The target is a putative DNA-binding protein of the MmcQ/YjbR family from Chitinivorax.

Target sequence: MNFADMQSLCQTLPGSERDVKWGDAECHCVAGKMYAIFGLEHTPPRRLSIKVDAERFLELTDQPGIEPAPYLARYHWVMLTTDCPLPGDAIATLIRESHRLIVAKLPAKQRRLLTQAVSEGA

Starting nanobody, numbered sequentially like the target: EVQLVESGGGLVQAGESLRLSCAASGSISGVDMMGWYRQPPGKQREGVAAIFVDGSTAYAESVKGRFAISKANAKNTVYLQMNSLRPEDTAVYYCKVFAGGRSYWGQGTQVTVSS

Modelled complex:
């Protein structure tokens, strides 16, 4: 996995804002809610945590390089490390899905603002 | 050191039920998740069910409505009630505990469902 490419992908997603939390976590947020977290103990990062659907959580966490995310497992977050066997395009899809899952829980006004921002992005 | 011991497996006929249990021995703290995974003959291991510290659950689509996961916090024990068993449920069932940022696995217990 190329973590720098995944950091760059996050910056392209509608409404995405980067925020460093706890001194050691690069959080990518939409409307103040995290959808991707990179560990800052390395440059480039070597771990990425994202939200997935409950069924995907079980499908993903049976293998090395994909574990439940510490403290966030009950919200169906997984942590991907350098041992993650997924190809880059599959990881990119999971990141977009994490963003989508968070956006889906936002009030309709905020969702409409994100749609307007996408329409203006060229 | 944490050791997980599964029990409750066996041979049953299709349509019958089994209850698996998994007890964690040793000192374990910071349990975030307990779960069941299975490896069918000749196939990759797959997730079956998980229960989290707040009691919420997740299930594989193939077992929803038939299997129920539960836990006894005081015993660090997780259970899997398997109802309406089918031949395709035949597998080695493994207990998993995620605690303190680490995953621990049991040795597995065989479940065989005959037609």
């Amino acid at each position: 996995m190329n973590f720098a490419d995944m950091q760059s992908l996050c910056q392209t997603l509608p409404g995405s804002e980067r925020d460093v939390k706890w001194g050691d976590a690069e959080c990518h947020c939409v409307a103040g809610k995290m959808y991707a977290i990179f560990g800052l103990e390395h440059t480039p990062p070597r771990r990425l945590s994202i939200k997935v659907d409950a069924e995907r959580f079980l499908e993903l966490t049976d293998q090395p390089g994909i574990e439940p995310a510490p403290y966030l497992a009950r919200y169906h977050w997984v942590m991907l490390t350098t041992d993650c066997p997924l190809p880059g395009d599959a990881i990119a899809t999971l990141i977009r899905e994490s963003h989508r899952l968070i956006v889906a829980k936002l009030p309709a006004k905020q969702r409409r603002l994100l749609t307007q921002a996408v329409s203006e992005g060229a | 050191e944490v050791q997980l011991v599964e029990s409750g497996g066996g041979l049953v006929q299709a349509g019958e039920s089994l209850r698996l249990s998994c007890a964690a021995s040793g000192s374990i703290s910071g349990v975030d998740m307990m779960g069941w995974y299975r490896q069918p003959p000749g196939k990759q291991r797959e997730g079956v069910a998980a229960i989290f510290v707040d009691g919420s659950t997740a299930y594989a689509e193939s077992v929803k409505g038939r299997f129920a996961i539960s836990k006894a916090n005081a015993k660090n024990t997780v259970y899997l009630q398997m109802n309406s068993l089918r031949p395709e449920d035949t597998a080695v069932y493994y207990c998993k505990v995620f605690a303190g940022g680490r995953s621990y696995w049991g040795q597995g217990t065989q479940v065989t469902v005959s037609s």

All structures and binding effects described here are predicted by computation, and none has been measured.

## Mutant 1: Asp32Ser and Ser56Glu

Combining Asp32Ser in CDR1 with Ser56Glu in CDR2 is predicted to be strongly deleterious. Binder Asp32 only grazes target Pro70, Tyr71 and Ala73, and binder Ser56 brushes target Arg74. The mutant has no reliable pose, and such faint contacts do not explain why. The starting design remains the template, the best design so far and the base for further substitutions.

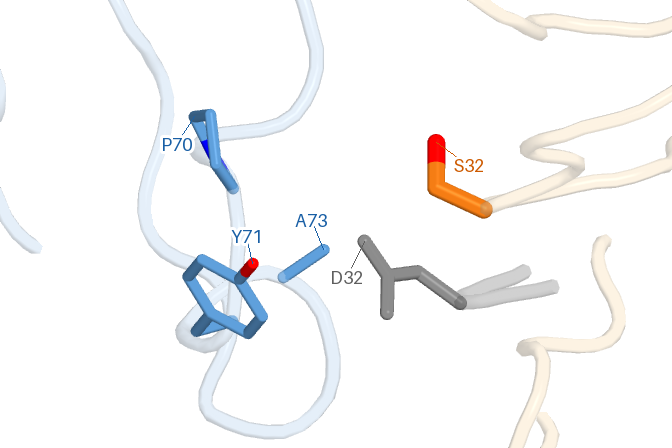
Asp32Ser near target Pro70, Tyr71 and Ala73, with the old side chain gray, the new one orange and target residues blue. The close-ups each come from a single predicted structure, whose polar contacts are dashed; the discussion ignores those that don't recur across predictions.

## Mutant 2: Phe52Ile

Phe52Ile, in CDR2, is predicted to be very harmful. The binder's ring lies against target Phe57, Ala73, Arg74 and His76, and with isoleucine no convincing complex forms. A smaller, branched side chain probably cannot cover the same surface, so Phe52 stays.

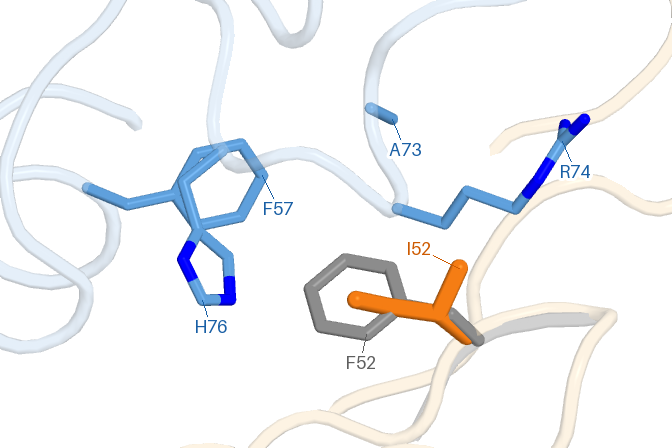
Phe52Ile laid onto the earlier design's pose, with target Phe57, Ala73, Arg74 and His76.

## Mutant 3: Ile28Leu and Asp32Glu

Two CDR1 substitutions, Ile28Leu and Asp32Glu, are together predicted to be beneficial. Binder position 28 makes no lasting contact either way. Glu32, one methylene longer than aspartate, packs against target Pro70 and hydrogen-bonds to the backbone of target Tyr71. Its reach is a plausible cause, though this pair does not isolate it. Both enter the template.

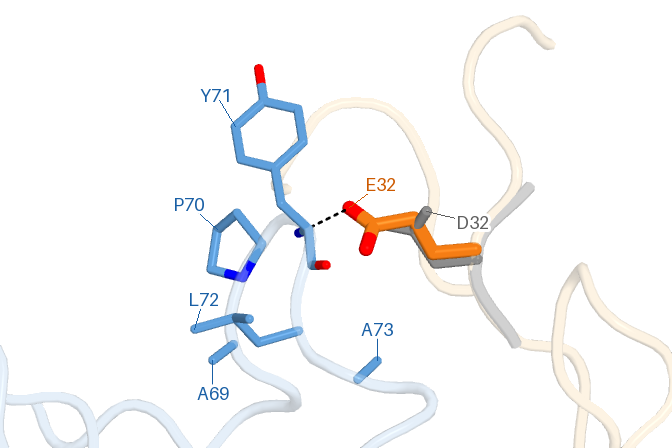
Asp32Glu beside the target loop from Ala69 to Ala73.

## Mutant 4: Ser103Thr

In CDR3, Ser103Thr is predicted to be severely deleterious. Binder Ser103 hydrogen-bonds to target Glu67, whereas the mutant cannot be placed with confidence. Threonine retains the hydroxyl, so the contacts offer no clear explanation. The template keeps serine.

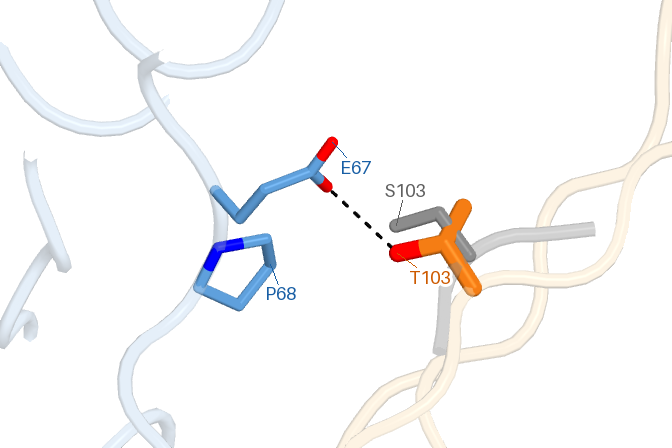
Ser103Thr with target Glu67 and Pro68.

## Mutant 5: Phe98Met and Gly101Ser

The CDR3 pair Phe98Met and Gly101Ser is predicted to do great harm. Binder Phe98 rests on target Pro68, Ala69 and Pro70, while binder Gly101 just skims that last proline. The mutant's pose is uncertain. Aromatic rings stack well on prolines and glycine permits unusual backbone turns, so either loss could be responsible. Neither substitution is kept.

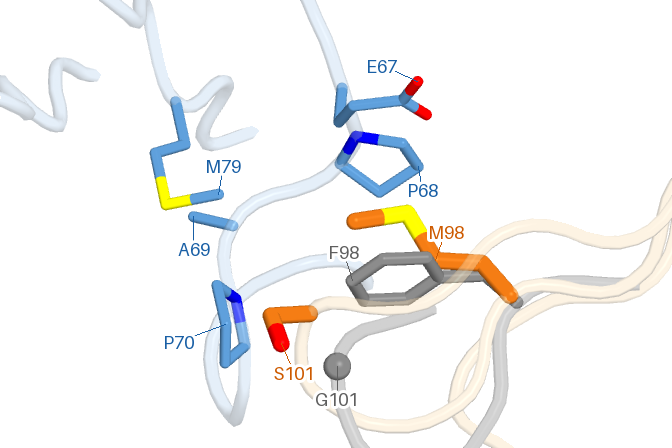
Phe98Met and Gly101Ser laid onto the earlier design's pose, with target Glu67 to Pro70 and Met79.

## Mutant 6: Ala58Leu

Ala58Leu, in CDR2, is predicted to be helpful. The binder's alanine touches only the target's own Leu58. Leucine holds that contact and adds target Ala54, Phe57 and His76, apparently filling out a largely hydrophobic patch that a methyl group leaves uncovered. This mutant becomes the template.

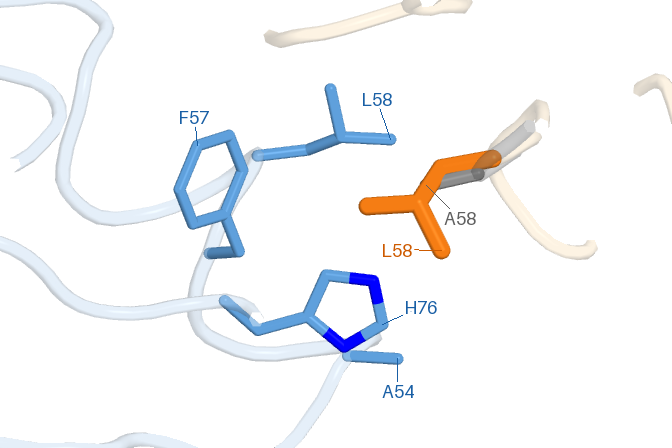
Ala58Leu with target Ala54, Phe57, Leu58 and His76.

## Mutant 7: Phe52Leu and Lys96Leu

Phe52Leu with Lys96Leu is predicted to be highly deleterious. The binder gives up the ring that meets target Phe57, Ala73, Arg74 and His76. It also loses the CDR3 amine that hydrogen-bonds to the backbone of target Thr61 and forms a salt bridge with target Glu67. No dependable pose emerges. This echoes Phe52Ile, but the lysine's share cannot be separated, and both original residues stay.

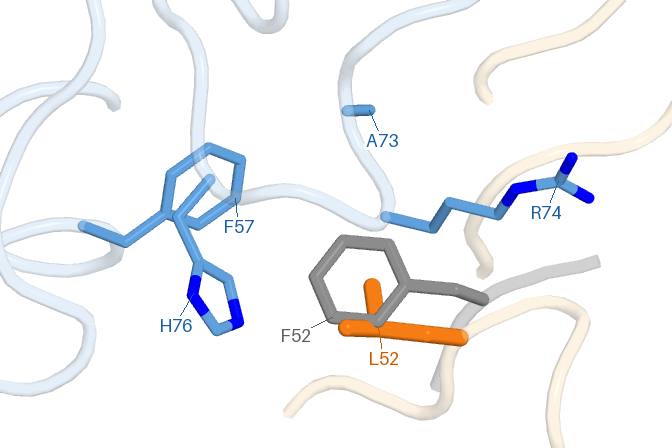
Phe52Leu with target Phe57, Ala73, Arg74 and His76.

## Mutant 8: Val53Ile

The CDR2 substitution Val53Ile is predicted to be neutral. Either binder side chain only brushes target Arg74, so the added carbon seems to find little to bury. Valine is retained.

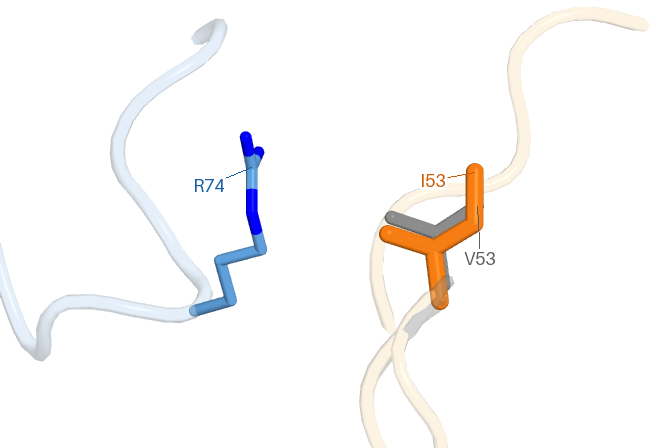
Val53Ile near target Arg74.

## Mutant 9: Leu58Arg

Leu58Arg in the binder is predicted to be very harmful. Arginine hydrogen-bonds to the backbone of target Ala54 and still packs against target Ala54 and Leu58, but it lets go of target Phe57 and His76. One hydrogen bond is probably poor compensation for lost packing and a charge on a nonpolar patch. The template keeps leucine.

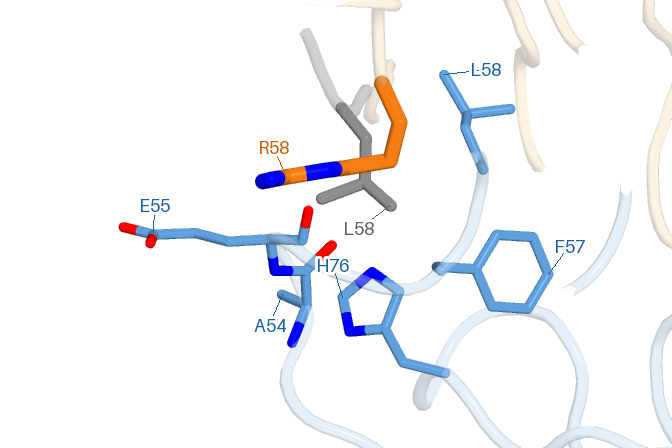
Binder Leu58Arg with target Ala54, Glu55, Phe57, Leu58 and His76.

## Mutant 10: Leu58Ile and Ser103Leu

Made together, binder Leu58Ile and Ser103Leu are predicted to be harmless, though no improvement. Ile58 keeps target Phe57 and Leu58 while losing Ala54 and His76. Binder Leu103 cannot hydrogen-bond and merely grazes target Glu67 and Pro68, and binder Lys96 loses its salt bridge to that glutamate. Neither link to Glu67 looks indispensable here. The template is unchanged.

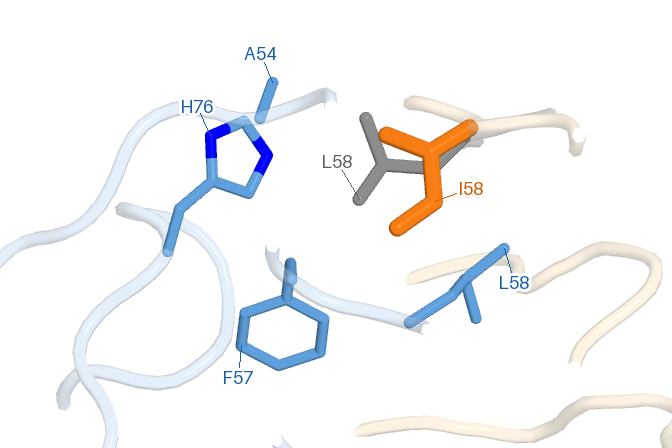
Binder Leu58Ile with target Ala54, Phe57, Leu58 and His76.

## Mutant 11: Glu32Arg and Leu58Arg

Introducing Glu32Arg and Leu58Arg into the binder is predicted to be strongly deleterious. Glu32, which engages target Pro70 and Tyr71, and the leucine on the hydrophobic patch are both replaced, and no trustworthy pose remains. Leu58Arg is already very costly alone, so this says little about Arg32. Both are discarded.

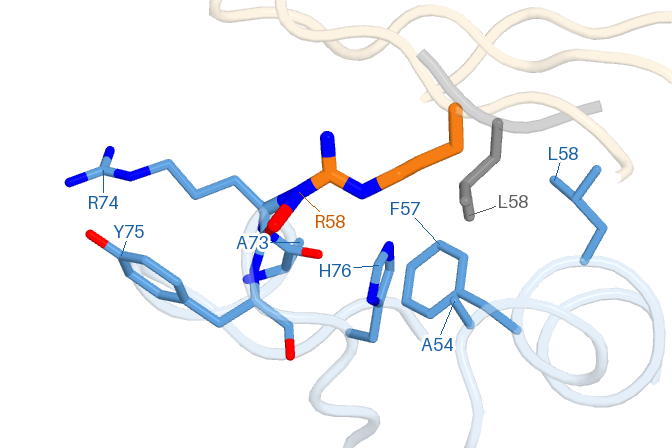
Binder Leu58Arg with target Ala54, Phe57, Leu58 and Ala73 to His76.

## Mutant 12: Glu32Asp

The reversion Glu32Asp is predicted to be deleterious. Binder Asp32 still bonds to the backbone of target Tyr71 but no longer packs on target Pro70, and binder Leu58 loses target His76. In exchange, binder Asp54 gains a salt bridge to target Arg74 and binder Phe98 reaches target Glu67. These gains fall short, suggesting that glutamate's extra length matters. Glu32 stays.

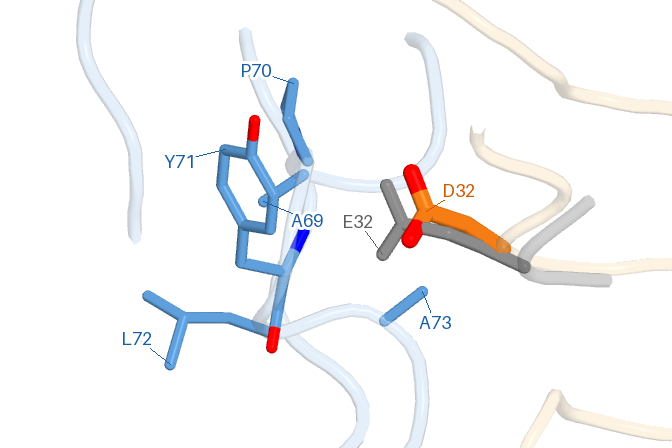
Glu32Asp beside target Ala69 to Ala73.

## Mutant 13: Asp54Leu

In CDR2, Asp54Leu is predicted to be harmful. Both binder side chains pack against target Arg74, so the contacts alone do not explain the result. A polar group may suit the neighborhood of the charged guanidinium better than a hydrocarbon does. The leucine is not adopted.

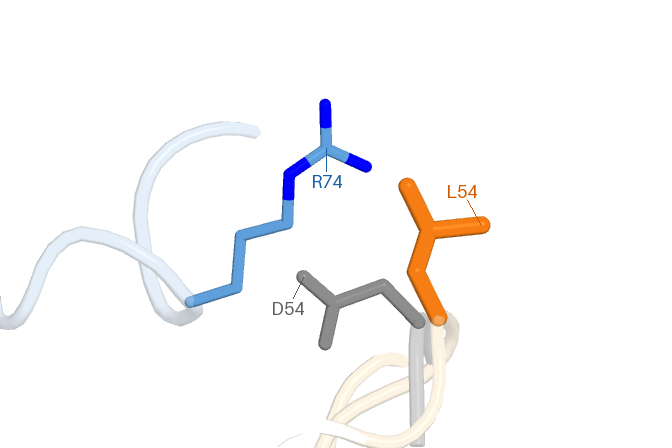
Asp54Leu beside target Arg74.

## Mutant 14: Val53Thr and Ser103Thr

Val53Thr combined with Ser103Thr is predicted to be neutral. Binder Thr53 skims target Arg74 as valine does, and binder Thr103 preserves the hydrogen bond to target Glu67. Binder Met33 loses target Pro68, and binder Lys96 loses its salt bridge. Given the large penalty for Ser103Thr alone on an earlier template, its effect seems to depend on context. The template stands.

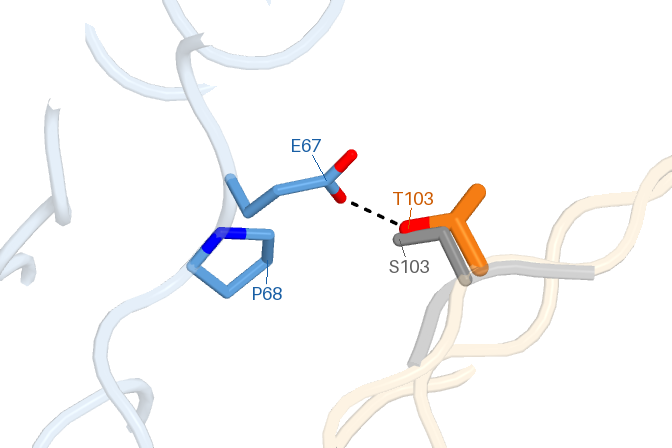
Ser103Thr with target Glu67 and Pro68.

## Mutant 15: Asp54Asn and Tyr59Trp

The CDR2 pair Asp54Asn and Tyr59Trp is predicted to be beneficial. Binder Asn54 packs against target Arg74 as aspartate does. Binder Tyr59 brushes target Leu58, whereas Trp59 makes no persistent contact. The gain appears elsewhere: framework Tyr37 of the binder now packs against target Leu58 and hydrogen-bonds to its backbone, although binder Lys96 loses its bridge to target Glu67. The nanobody may sit slightly differently, but neither substitution can be credited alone. Both join the template.

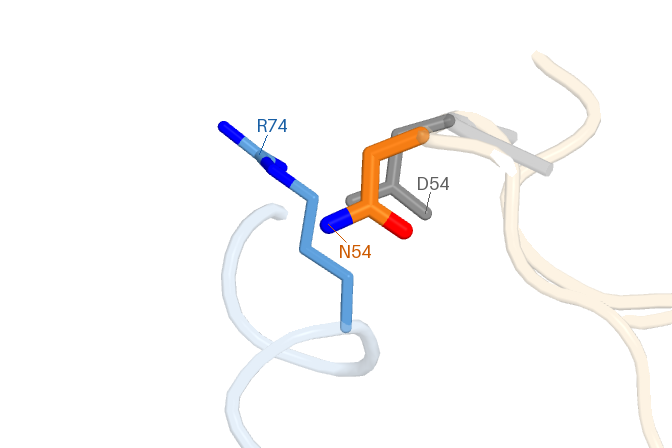
Asp54Asn beside target Arg74.

## Mutant 16: Ser103Phe

Ser103Phe is predicted to be severely harmful. The ring packs against target Glu67 and Pro68 in place of the hydrogen bond, and binder Lys96 gains a salt bridge to target Asp62. However, binder Glu32 loses target Pro70, binder Phe98 loses target Ala69, and binder Tyr37 loses its hydrogen bond to target Thr61. Since leucine is tolerated in mutant 10, the likelier problem is a bulky ring displacing the interface. Serine remains.

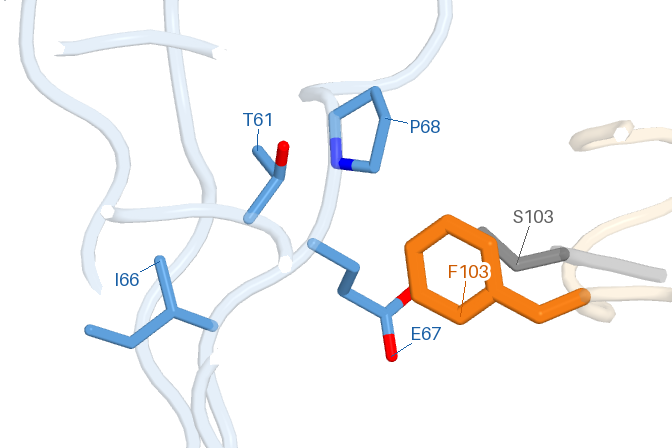
Ser103Phe with target Thr61, Ile66, Glu67 and Pro68.

## Mutant 17: Glu32Asp

On the current template, Glu32Asp is again predicted to be deleterious. Binder Asp32 only grazes target Pro70 and Tyr71, giving up both the packing and the backbone hydrogen bond. The charge is the same, which again points to reach. Glutamate is kept.

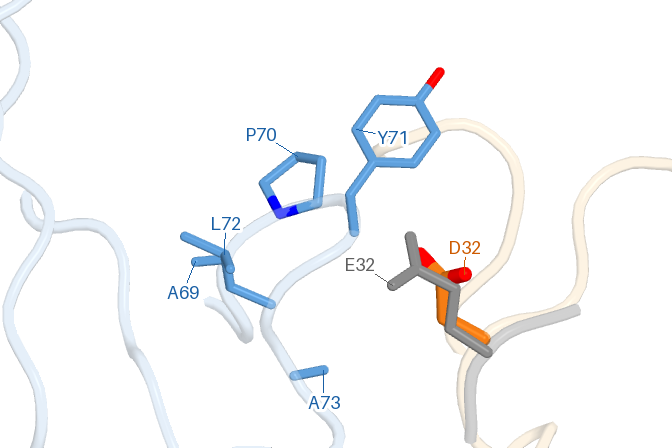
Glu32Asp with the target loop from Ala69 to Ala73.

## What the target wants from a binder

The best design is mutant 15, which carries Ile28Leu, Asp32Glu, Asp54Asn, Ala58Leu and Tyr59Trp. It is predicted to be far better than the start, with a confidently modelled interface.

Final sequence: EVQLVESGGGLVQAGESLRLSCAASGSLSGVEMMGWYRQPPGKQREGVAAIFVNGSTLWAESVKGRFAISKANAKNTVYLQMNSLRPEDTAVYYCKVFAGGRSYWGQGTQVTVSS

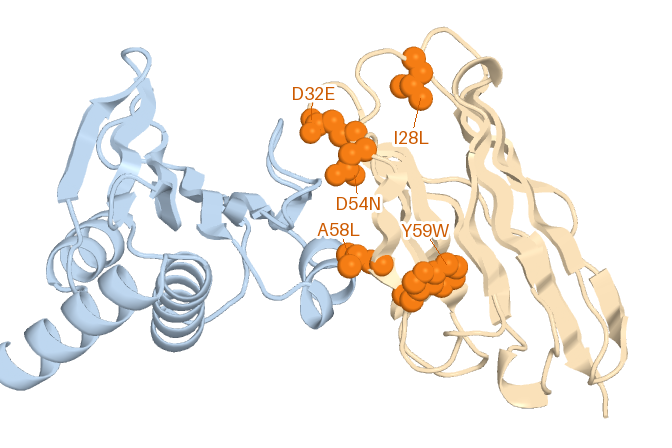
The final complex, with the target pale blue, the binder pale orange and side chains that differ from the start as orange spheres.

The predictions favor nonpolar cover for the target's helical patch around Phe57 and Leu58 and its neighboring loop. On the binder, that means an aromatic ring at 52, against target Phe57, Ala73, Arg74 and His76, and leucine, or possibly isoleucine, at 58. Binder Met33 and Phe98 extend the cover over target Pro68 to Pro70, though Met33 is never varied and Phe98 only in a pair.

Around this core they favor polar side chains of the right length. Binder Glu32 reaches target Pro70 and the Tyr71 backbone, and a polar residue at binder position 54, which need not be charged, lies against target Arg74. Serine is the safest choice at binder position 103, facing target Glu67. In the final model, binder Tyr37 and Lys96 hydrogen-bond to target Thr61, and framework Arg45 forms a salt bridge with target Asp62, although none is tested alone.

Binder position 53 tolerates conservative changes, and the salt bridge from binder Lys96 to target Glu67 appears dispensable. The predictions argue against shortening the binder's Glu32 or replacing its Phe52 with an aliphatic side chain, and against leucine at 54, arginine at 58 or phenylalanine at 103.